# Fitting an antibody to ribosomal protein eL33

The surface covered by the starting antibody combined small and nonpolar residues on exposed strands with a neighbouring helix and a rim of basic side chains. It belonged to the archaeal large ribosomal subunit protein eL33. Every structure and binding effect described here was computed, and none was measured.

Target sequence: MKGAVISIRRGLKRQYPNQAILVIKGVNSFNEACRLIGRKVILTLNSNKRIIGKIIRAHGKKGKVIARFRKPLPGQVIGTKVEIL

Starting antibody Fv: VH: QVQLVQSGAEVKKPGSSVKVSCKASGGSLYDYYTSWVRQAPGQGLEWMGGILHFVDYTNYAQKFQGRVTITADESSAYMELSSLRSEDTAVYYCATYDSGTNRYILHYWGQGTLVTVSS VL: DIQMTQSPSTLSASVGDRVTITCRASQNIYDNLAWYQQKPGKAPNLLIYKASTLHTGVPSRFSGSGSGTEFTLTISSLQPDDLATYYCQQGYHDPTFGQGTKVEVK

Predicted complex (target, then binder):
Amino acid sequence: MKGAVISIRRGLKRQYPNQAILVIKGVNSFNEACRLIGRKVILTLNSNKRIIGKIIRAHGKKGKVIARFRKPLPGQVIGTKVEIL
Amino acid sequence: QVQLVQSGAEVKKPGSSVKVSCKASGGSLYDYYTSWVRQAPGQGLEWMGGILHFVDYTNYAQKFQGRVTITADESSAYMELSSLRSEDTAVYYCATYDSGTNRYILHYWGQGTLVTVSS
Amino acid sequence: DIQMTQSPSTLSASVGDRVTITCRASQNIYDNLAWYQQKPGKAPNLLIYKASTLHTGVPSRFSGSGSGTEFTLTISSLQPDDLATYYCQQGYHDPTFGQGTKVEVK
């Protein structure tokens, strides 16, 4: 599966620097997004460095998801293509 | 270096709509997040929204939510602003990022499209 | 929205002067800060992204520093070609720009 990071997650009073909101090609509903919870996410930077994360929940009604990564995310991940295994 | 080419200047009446196009010279915007930014005469820069076509994702600045529609086809991106007012007189830019960088950082800009809203 | 506050609004300097422009974010944006130069009648040009990374083709007299909420653009020795309006912009969330700094000749 292919998708993209659209933003780094924020809460009302705090930031979640290791969590990102993703869009996934062909995933357009809450129910479709829910089926992806637990799947591995791979983010590859231009340096061929890989950042590994996991989908932890659906986000909104249009098929977006939240992924949690093992490290705080650098800004260059915003807009980066991801692979969902 | 990416070259972005926009449609020509437009004069519009209040209450009408305008649609501005943006095309990458010799290429496609399909895989690239494309932003729209405007600048009223003598004023600063204002991000309006953007589109990442390959995943059918759009997002809009809160100020323009409900009045702006950003779309794309294989070759071009489009910004449509409805219910035009005189305050919408501005130069409208499309812009895109460099691959491997933050999509909100605007590496490449179109030449701008002047939209004048007058009676 | 994250507000970006730029200072000064207008700066008068001579060719050869060191010019410093500051930008403050209303919340932590880490290093997600860009600087643009704009000359009258032209589109903005990217100078610096990721707070301190110089964009390709930008003269080395331009530099950026800062992280978190406080950022600085420095022109080490002002040239006639540098007379323009400068904008900071955060890219951590939905983009917002500073109000601009116009650099003029004394």

Numbering ran sequentially along each chain. Antibody residues are marked heavy or light, and the rest belong to the target.

At the start, heavy CDR-H2 lay across Gly3, Ala4, Ile6 and Val23, while CDR-H3 reached Gly75, Ile78 and Gly79. CDR-H1 made polar contacts with Lys25 and Lys81, and the light chain met Ile8, Arg10 and Gln15. Each variant was built from the running best and compared with it.

## 1. Heavy Leu52 to Ser and heavy Gly100 to Thr

Binding with these swaps was predicted to worsen. Heavy Leu52, in CDR-H2, had grazed Ala4, and heavy Gly100, in CDR-H3, had grazed Asn46 and Gln76. The variant could not be placed confidently on the target, so its contacts offered no explanation. Serine removed nonpolar bulk and threonine restricted a flexible backbone, and either might have mattered. The starting design was retained.

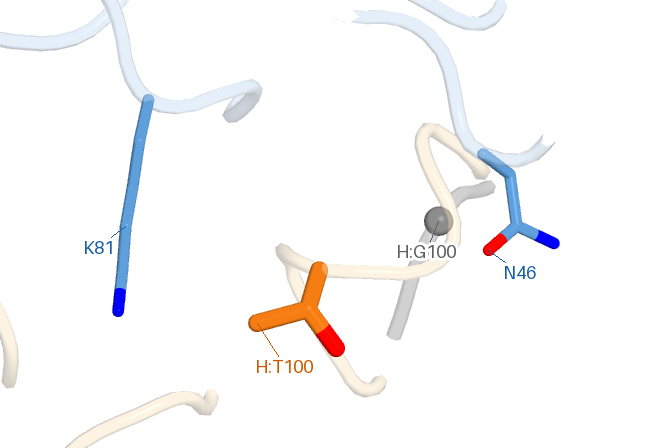
Heavy Gly100 to Thr is shown with target Asn46 and Lys81, with the old side chain gray, the new one orange and target residues blue. Each close-up shows one of several predicted models, with close polar atoms joined by dashes; the description keeps to bonds found in a majority of the models.

## 2. Heavy Asn102 to Thr, light Gln27 to Leu and light Asn28 to Asp

This variant came out about level in predicted affinity. In CDR-H3, heavy Thr102 rested against Gln76, whereas asparagine had met Gly75 and Ile78, and neighbouring heavy Arg103 lost its contact with Gly79. In CDR-L1, light Gln27 gave up its hydrogen bond to Arg10, and light Asn28 its backbone bond to Gln15. Such peripheral bonds may have been worth little, since water can replace them, although opposing effects could also have cancelled. None of the swaps was kept.

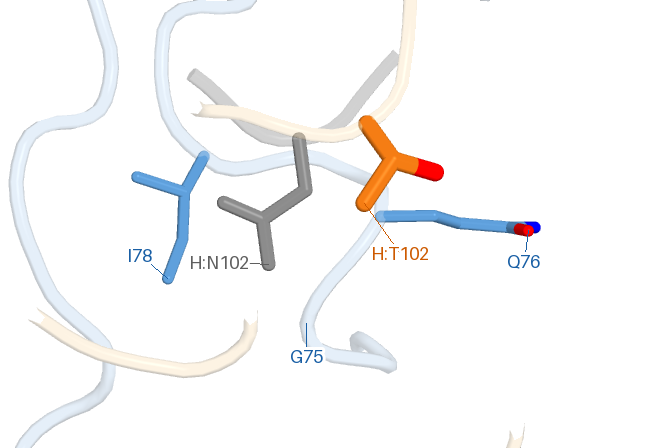
Heavy Asn102 to Thr is shown with target Gly75, Gln76 and Ile78.

## 3. Heavy Arg103 to Met

By prediction, this variant was likely far tighter than the running best. The CDR-H3 arginine had lain against Ile6, Ile78 and Gly79 and hydrogen-bonded to the Ile6 backbone. Methionine gave up that bond but stayed against Ile78 and Gly79, and its own backbone now bonded to that of Ile78. Elsewhere, heavy Asp56 gained a salt bridge with Lys25.

Arginine is costly to strip of water, especially for a nonpolar patch on a basic protein. A flexible, uncharged side chain probably avoided that cost and let the loop settle. The variant became the running best.

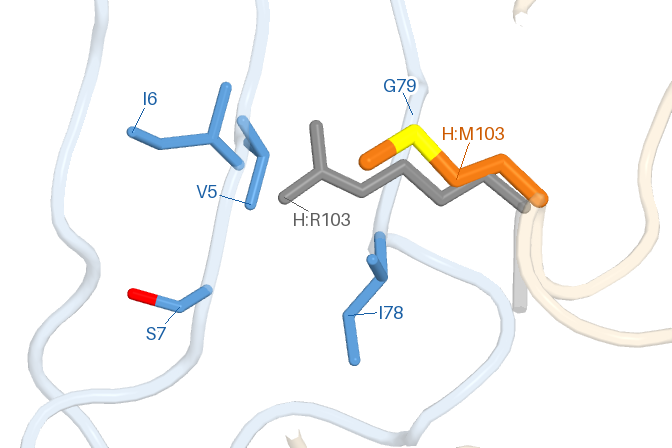
Heavy Arg103 to Met is shown with target Val5, Ile6, Ser7, Ile78 and Gly79.

## 4. Light Tyr30 to Leu and light Asn32 to Gln

Binding with this CDR-L1 pair was predicted to improve. Light Tyr30 had packed against Gln15 and hydrogen-bonded to it, whereas leucine only brushed it. Light Gln32, longer than asparagine by a methylene group, turned a marginal approach to Gly75 into a packing contact. Reaching the helix may have outweighed the lost bond, but the swaps were not tested separately. Both were carried forward.

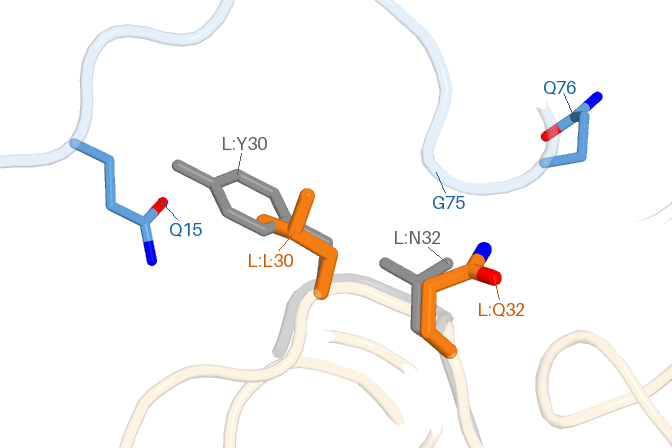
Light Tyr30 to Leu and light Asn32 to Gln are shown with target Gln15, Gly75 and Gln76.

## 5. Heavy Phe54 to Leu, heavy Tyr57 to His and light Tyr92 to Phe

This variant suffered a large loss of predicted affinity. Heavy Phe54, in CDR-H2, had covered Gly3, Ala4 and Lys81. Leucine kept the Lys81 contact and a backbone bond to Lys25 but left the small residues, although heavy Val55 picked up Ala4. Heavy His57 still met Ile6 and Val23, as tyrosine had. In CDR-L3, light Phe92 kept Ile8 but lost Gln15.

Glycine and alanine leave a strand's surface open to a flat ring, so losing the phenylalanine was a plausible cause. The more polar histidine could also have contributed. All the swaps were discarded.

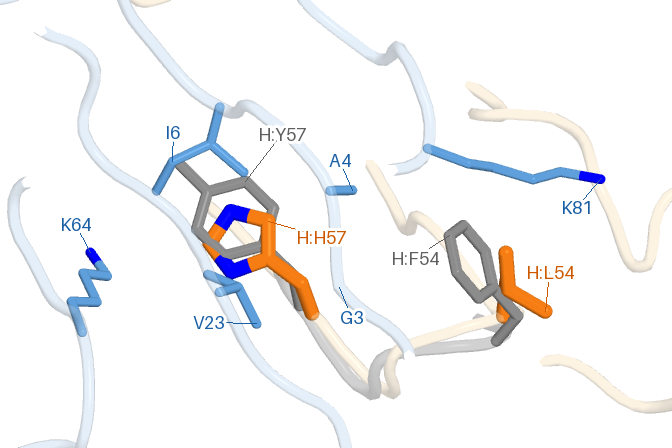
Heavy Phe54 to Leu and heavy Tyr57 to His are shown with target Gly3, Ala4, Ile6, Val23, Lys64 and Lys81.

## 6. Heavy Asn102 to Tyr

In the model, this variant was likely far looser than the running best. Asparagine had rested on Ile78, while tyrosine lay against Gly75 and Gln76. The backbone bond between heavy Met103 and Ile78 disappeared, as did the contacts of heavy Tyr104 with Ile78 and heavy Phe54 with Gly3. The bulky ring seemed to have pushed CDR-H3 out of position, which would fit the earlier tolerance of the compact threonine. Asparagine stayed.

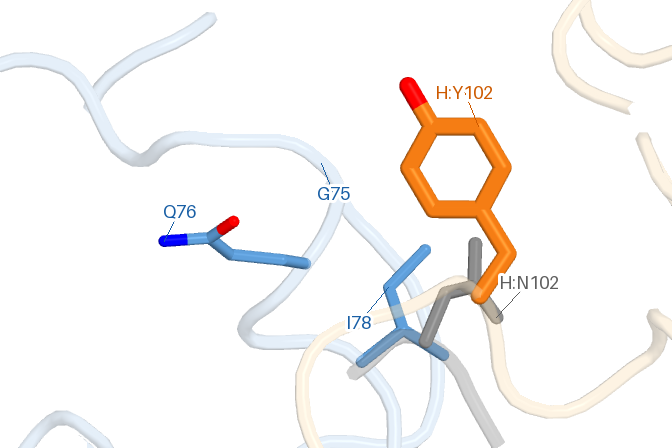
Heavy Asn102 to Tyr is shown with target Gly75, Gln76 and Ile78.

## 7. Heavy Tyr97 to Asn

Binding with this swap was predicted to improve. The tyrosine, near the base of CDR-H3, had only skimmed Gly79, and asparagine made no lasting contact with the target. However, heavy Gly100 gained a backbone hydrogen bond to Asn46, while heavy Asp31 stopped packing against Lys81. The benefit was probably indirect, with a smaller residue allowing the loop to sit differently. Heavy Asn97 joined the running best.

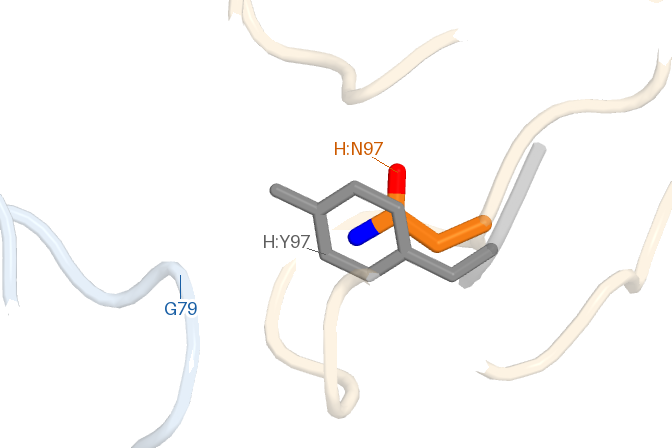
Heavy Tyr97 to Asn is shown with target Gly79.

## 8. Light His93 to Ser

This variant left predicted affinity about unchanged. The CDR-L3 histidine had packed against Arg10 and hydrogen-bonded to it, but serine hardly reached it. Light Gln27 also lost its bond to Arg10. As in variant 2, contacts with this flexible loop residue appeared to contribute little. The swap was not adopted.

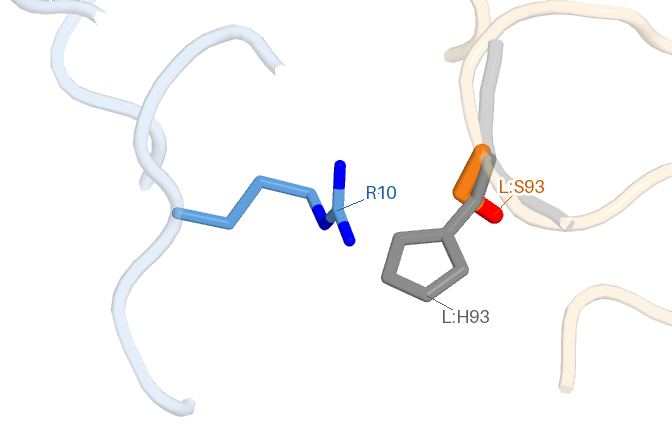
Light His93 to Ser is shown with target Arg10.

## 9. Heavy Tyr30 to Arg and heavy Leu52 to Arg

As modelled, this variant was likely on par with the running best. Heavy Tyr30, in CDR-H1, had by now only grazed Lys25, and arginine found no stable partner. Heavy Arg52 packed against Ala4 and hydrogen-bonded to the Gly79 backbone, both of which leucine had scarcely reached. Meanwhile, heavy Phe54 shifted from Ala4 and Lys81 to Lys2 and Lys25. That shift, or the added positive charge near the target's lysines, may have offset the new contacts. Neither swap was kept.

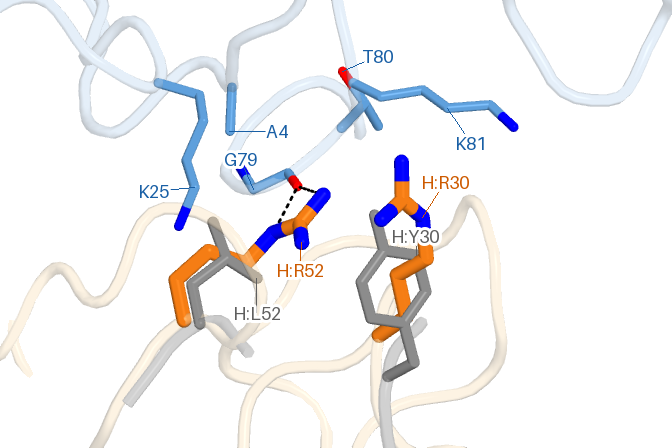
Heavy Leu52 to Arg and heavy Tyr30 to Arg are shown with target Ala4, Lys25, Gly79, Thr80 and Lys81.

## 10. Heavy Phe54 to Gln and heavy Tyr57 to His

Binding with these swaps was predicted to worsen. Heavy Gln54 retained only Lys81, losing the contacts with Gly3 and Ala4 and the backbone bond to Lys25. Heavy His57 again preserved the contacts with Ile6 and Val23. The result supported a role for the phenylalanine ring, but because histidine accompanied both replacements, the two positions could not be separated. The running best stood.

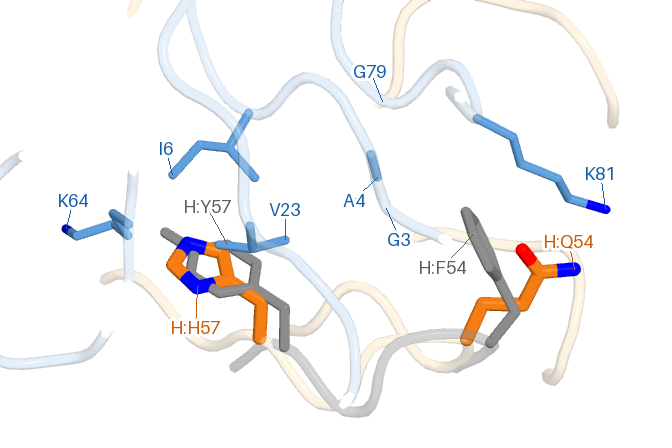
Heavy Phe54 to Gln and heavy Tyr57 to His are shown with target Gly3, Ala4, Ile6, Val23, Lys64, Gly79 and Lys81.

## 11. Heavy Gly100 to Ser and light Tyr92 to Ile

This variant roughly matched the running best in predicted affinity. Heavy Ser100 preserved glycine's bond to Asn46, which ran through the backbone and needed no particular side chain. Light Ile92 traded tyrosine's packing against Ile8 for glancing contacts with Ile8, Gly75 and Ile78. Both positions seemed tolerant of these changes, and neither swap was carried forward.

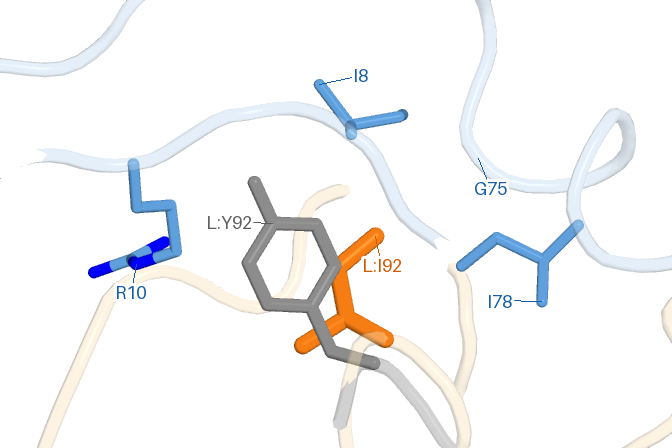
Light Tyr92 to Ile is shown with target Ile8, Arg10, Gly75 and Ile78.

## 12. Heavy Thr101 to Ser

The prediction put this variant about on par with the running best. The CDR-H3 threonine had only brushed Gln76 and Ile78, and serine did the same while also skimming Asn46. The missing methyl group had apparently buried little surface. Threonine was retained.

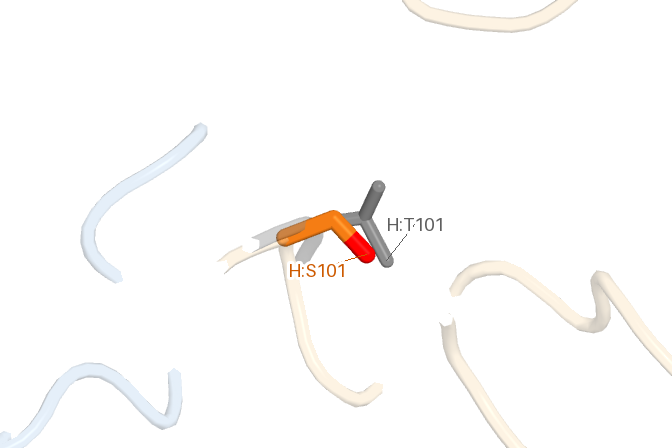
Heavy Thr101 to Ser is shown, with no target residue close enough to be drawn.

## 13. Heavy Leu52 to Tyr, light Tyr92 to Ile and light His93 to Val

Binding with these swaps was predicted to improve. Where leucine had made only faint contact, heavy Tyr52 packed against Ala4 and Gly79 and hydrogen-bonded to the Gly79 backbone. Heavy Phe54 left Ala4 and gained Lys2, heavy Asp31 regained its packing against Lys81, and heavy Asp56 formed a salt bridge with Lys25. Light Ile92 lost the Ile8 contact and merely grazed the target, while light Val93 and light Gln27 no longer bonded to Arg10.

Tyrosine offered the reach of arginine at heavy position 52 without its charge. Since similar light-chain changes had been neutral, it was the likeliest source of the gain, though no variant isolated it. All three swaps were carried forward.

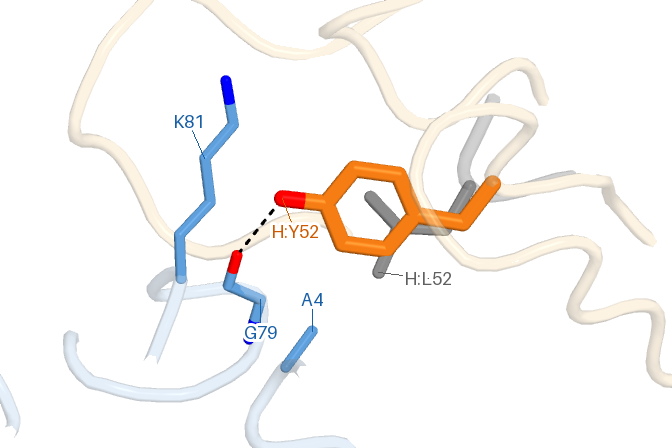
Heavy Leu52 to Tyr is shown with target Ala4, Gly79 and Lys81.

## 14. Heavy Val55 to Glu

This variant showed a large drop in predicted affinity. The CDR-H2 valine had nestled against Gly3, Ala4 and Val23. With glutamate, no reliable arrangement of the complex emerged, so new contacts could not be assigned. A carboxylate would probably have been costly to bury on this nonpolar patch, despite the nearby lysines. Valine stayed.

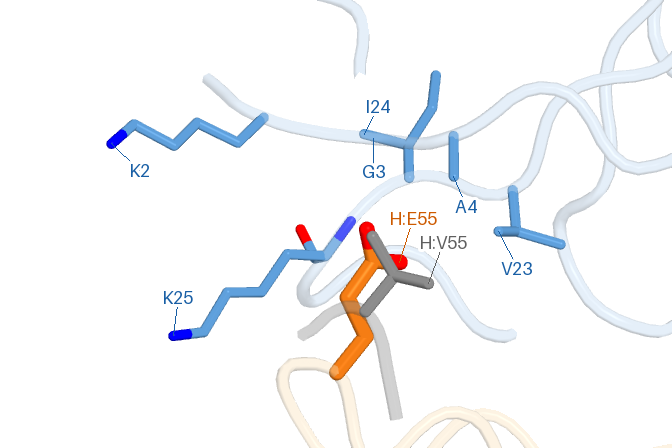
Heavy Val55 to Glu is shown with target Lys2, Gly3, Ala4, Val23, Ile24 and Lys25.

## 15. Light Gly91 to Lys

By prediction, this variant was likely looser than the running best. Both glycine and lysine at this CDR-L3 position only grazed Ile78. Heavy Asn102 gained a hydrogen bond to the Gly75 backbone, while light Gln32 lost its packing against Gln76. These changes did not clearly explain the result, although a long, charged side chain may have crowded the neighbouring loops. The swap was rejected.

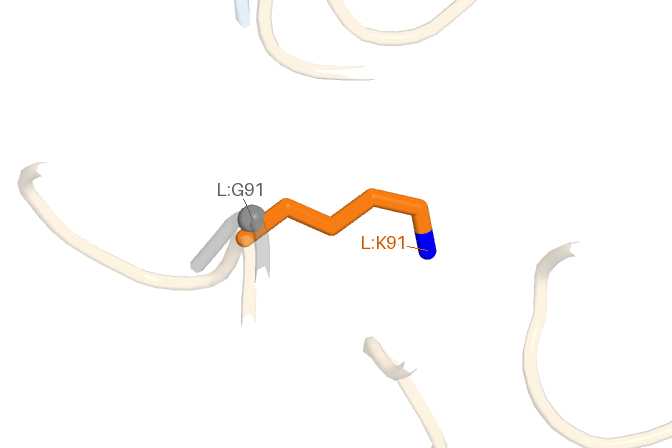
Light Gly91 to Lys is shown, with no target residue close enough to be drawn.

## The resulting design

Variant 13 was the best overall, with a confidently modelled interface and far stronger predicted binding than the start. It carried heavy Tyr52, Asn97 and Met103, and light Leu30, Gln32, Ile92 and Val93.

Final sequence: VH: QVQLVQSGAEVKKPGSSVKVSCKASGGSLYDYYTSWVRQAPGQGLEWMGGIYHFVDYTNYAQKFQGRVTITADESSAYMELSSLRSEDTAVYYCATNDSGTNMYILHYWGQGTLVTVSS VL: DIQMTQSPSTLSASVGDRVTITCRASQNILDQLAWYQQKPGKAPNLLIYKASTLHTGVPSRFSGSGSGTEFTLTISSLQPDDLATYYCQQGIVDPTFGQGTKVEVK

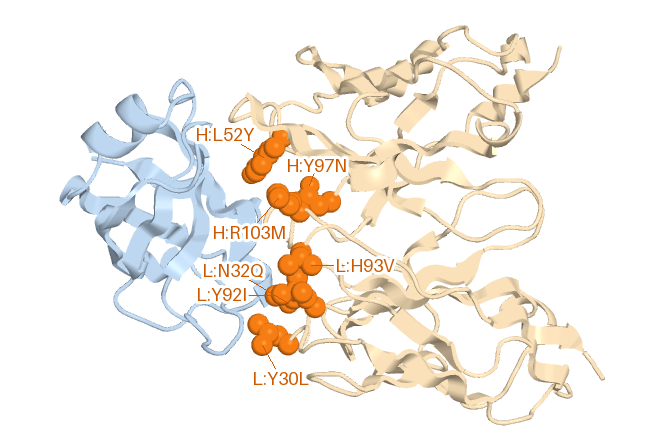
The whole final complex is shown with the target pale blue, the antibody pale orange and the side chains that differ from the start as orange spheres.

## What the target wanted

The predictions favored uncharged packing over the strands and Ile78. The clearest cases were flexible, nonpolar heavy Met103 against Ile6, Ile78 and Gly79, and compact heavy Val55 against Gly3, Ala4 and Val23. Grouped swaps also supported aromatic heavy Tyr52 over Ala4 and Gly79, Phe54 against Lys2 and Lys81, and Tyr57 over Ile6 and Val23.

CDR-H3 fared best with modest side chains at heavy positions 97 and 102, and with backbone bonds to Asn46 and Ile78. At the edges, heavy Asp31 and Asp56 paired with Lys81 and Lys25, and light Gln32 reached Gly75 and Gln76, although none was tested alone. Side-chain bonds to Arg10 and Gln15 appeared dispensable.

The predictions disfavored charged residues at heavy positions 55 and 103, a bulky ring at heavy 102, lysine at light 91, and replacing heavy Phe54 and Tyr57 together.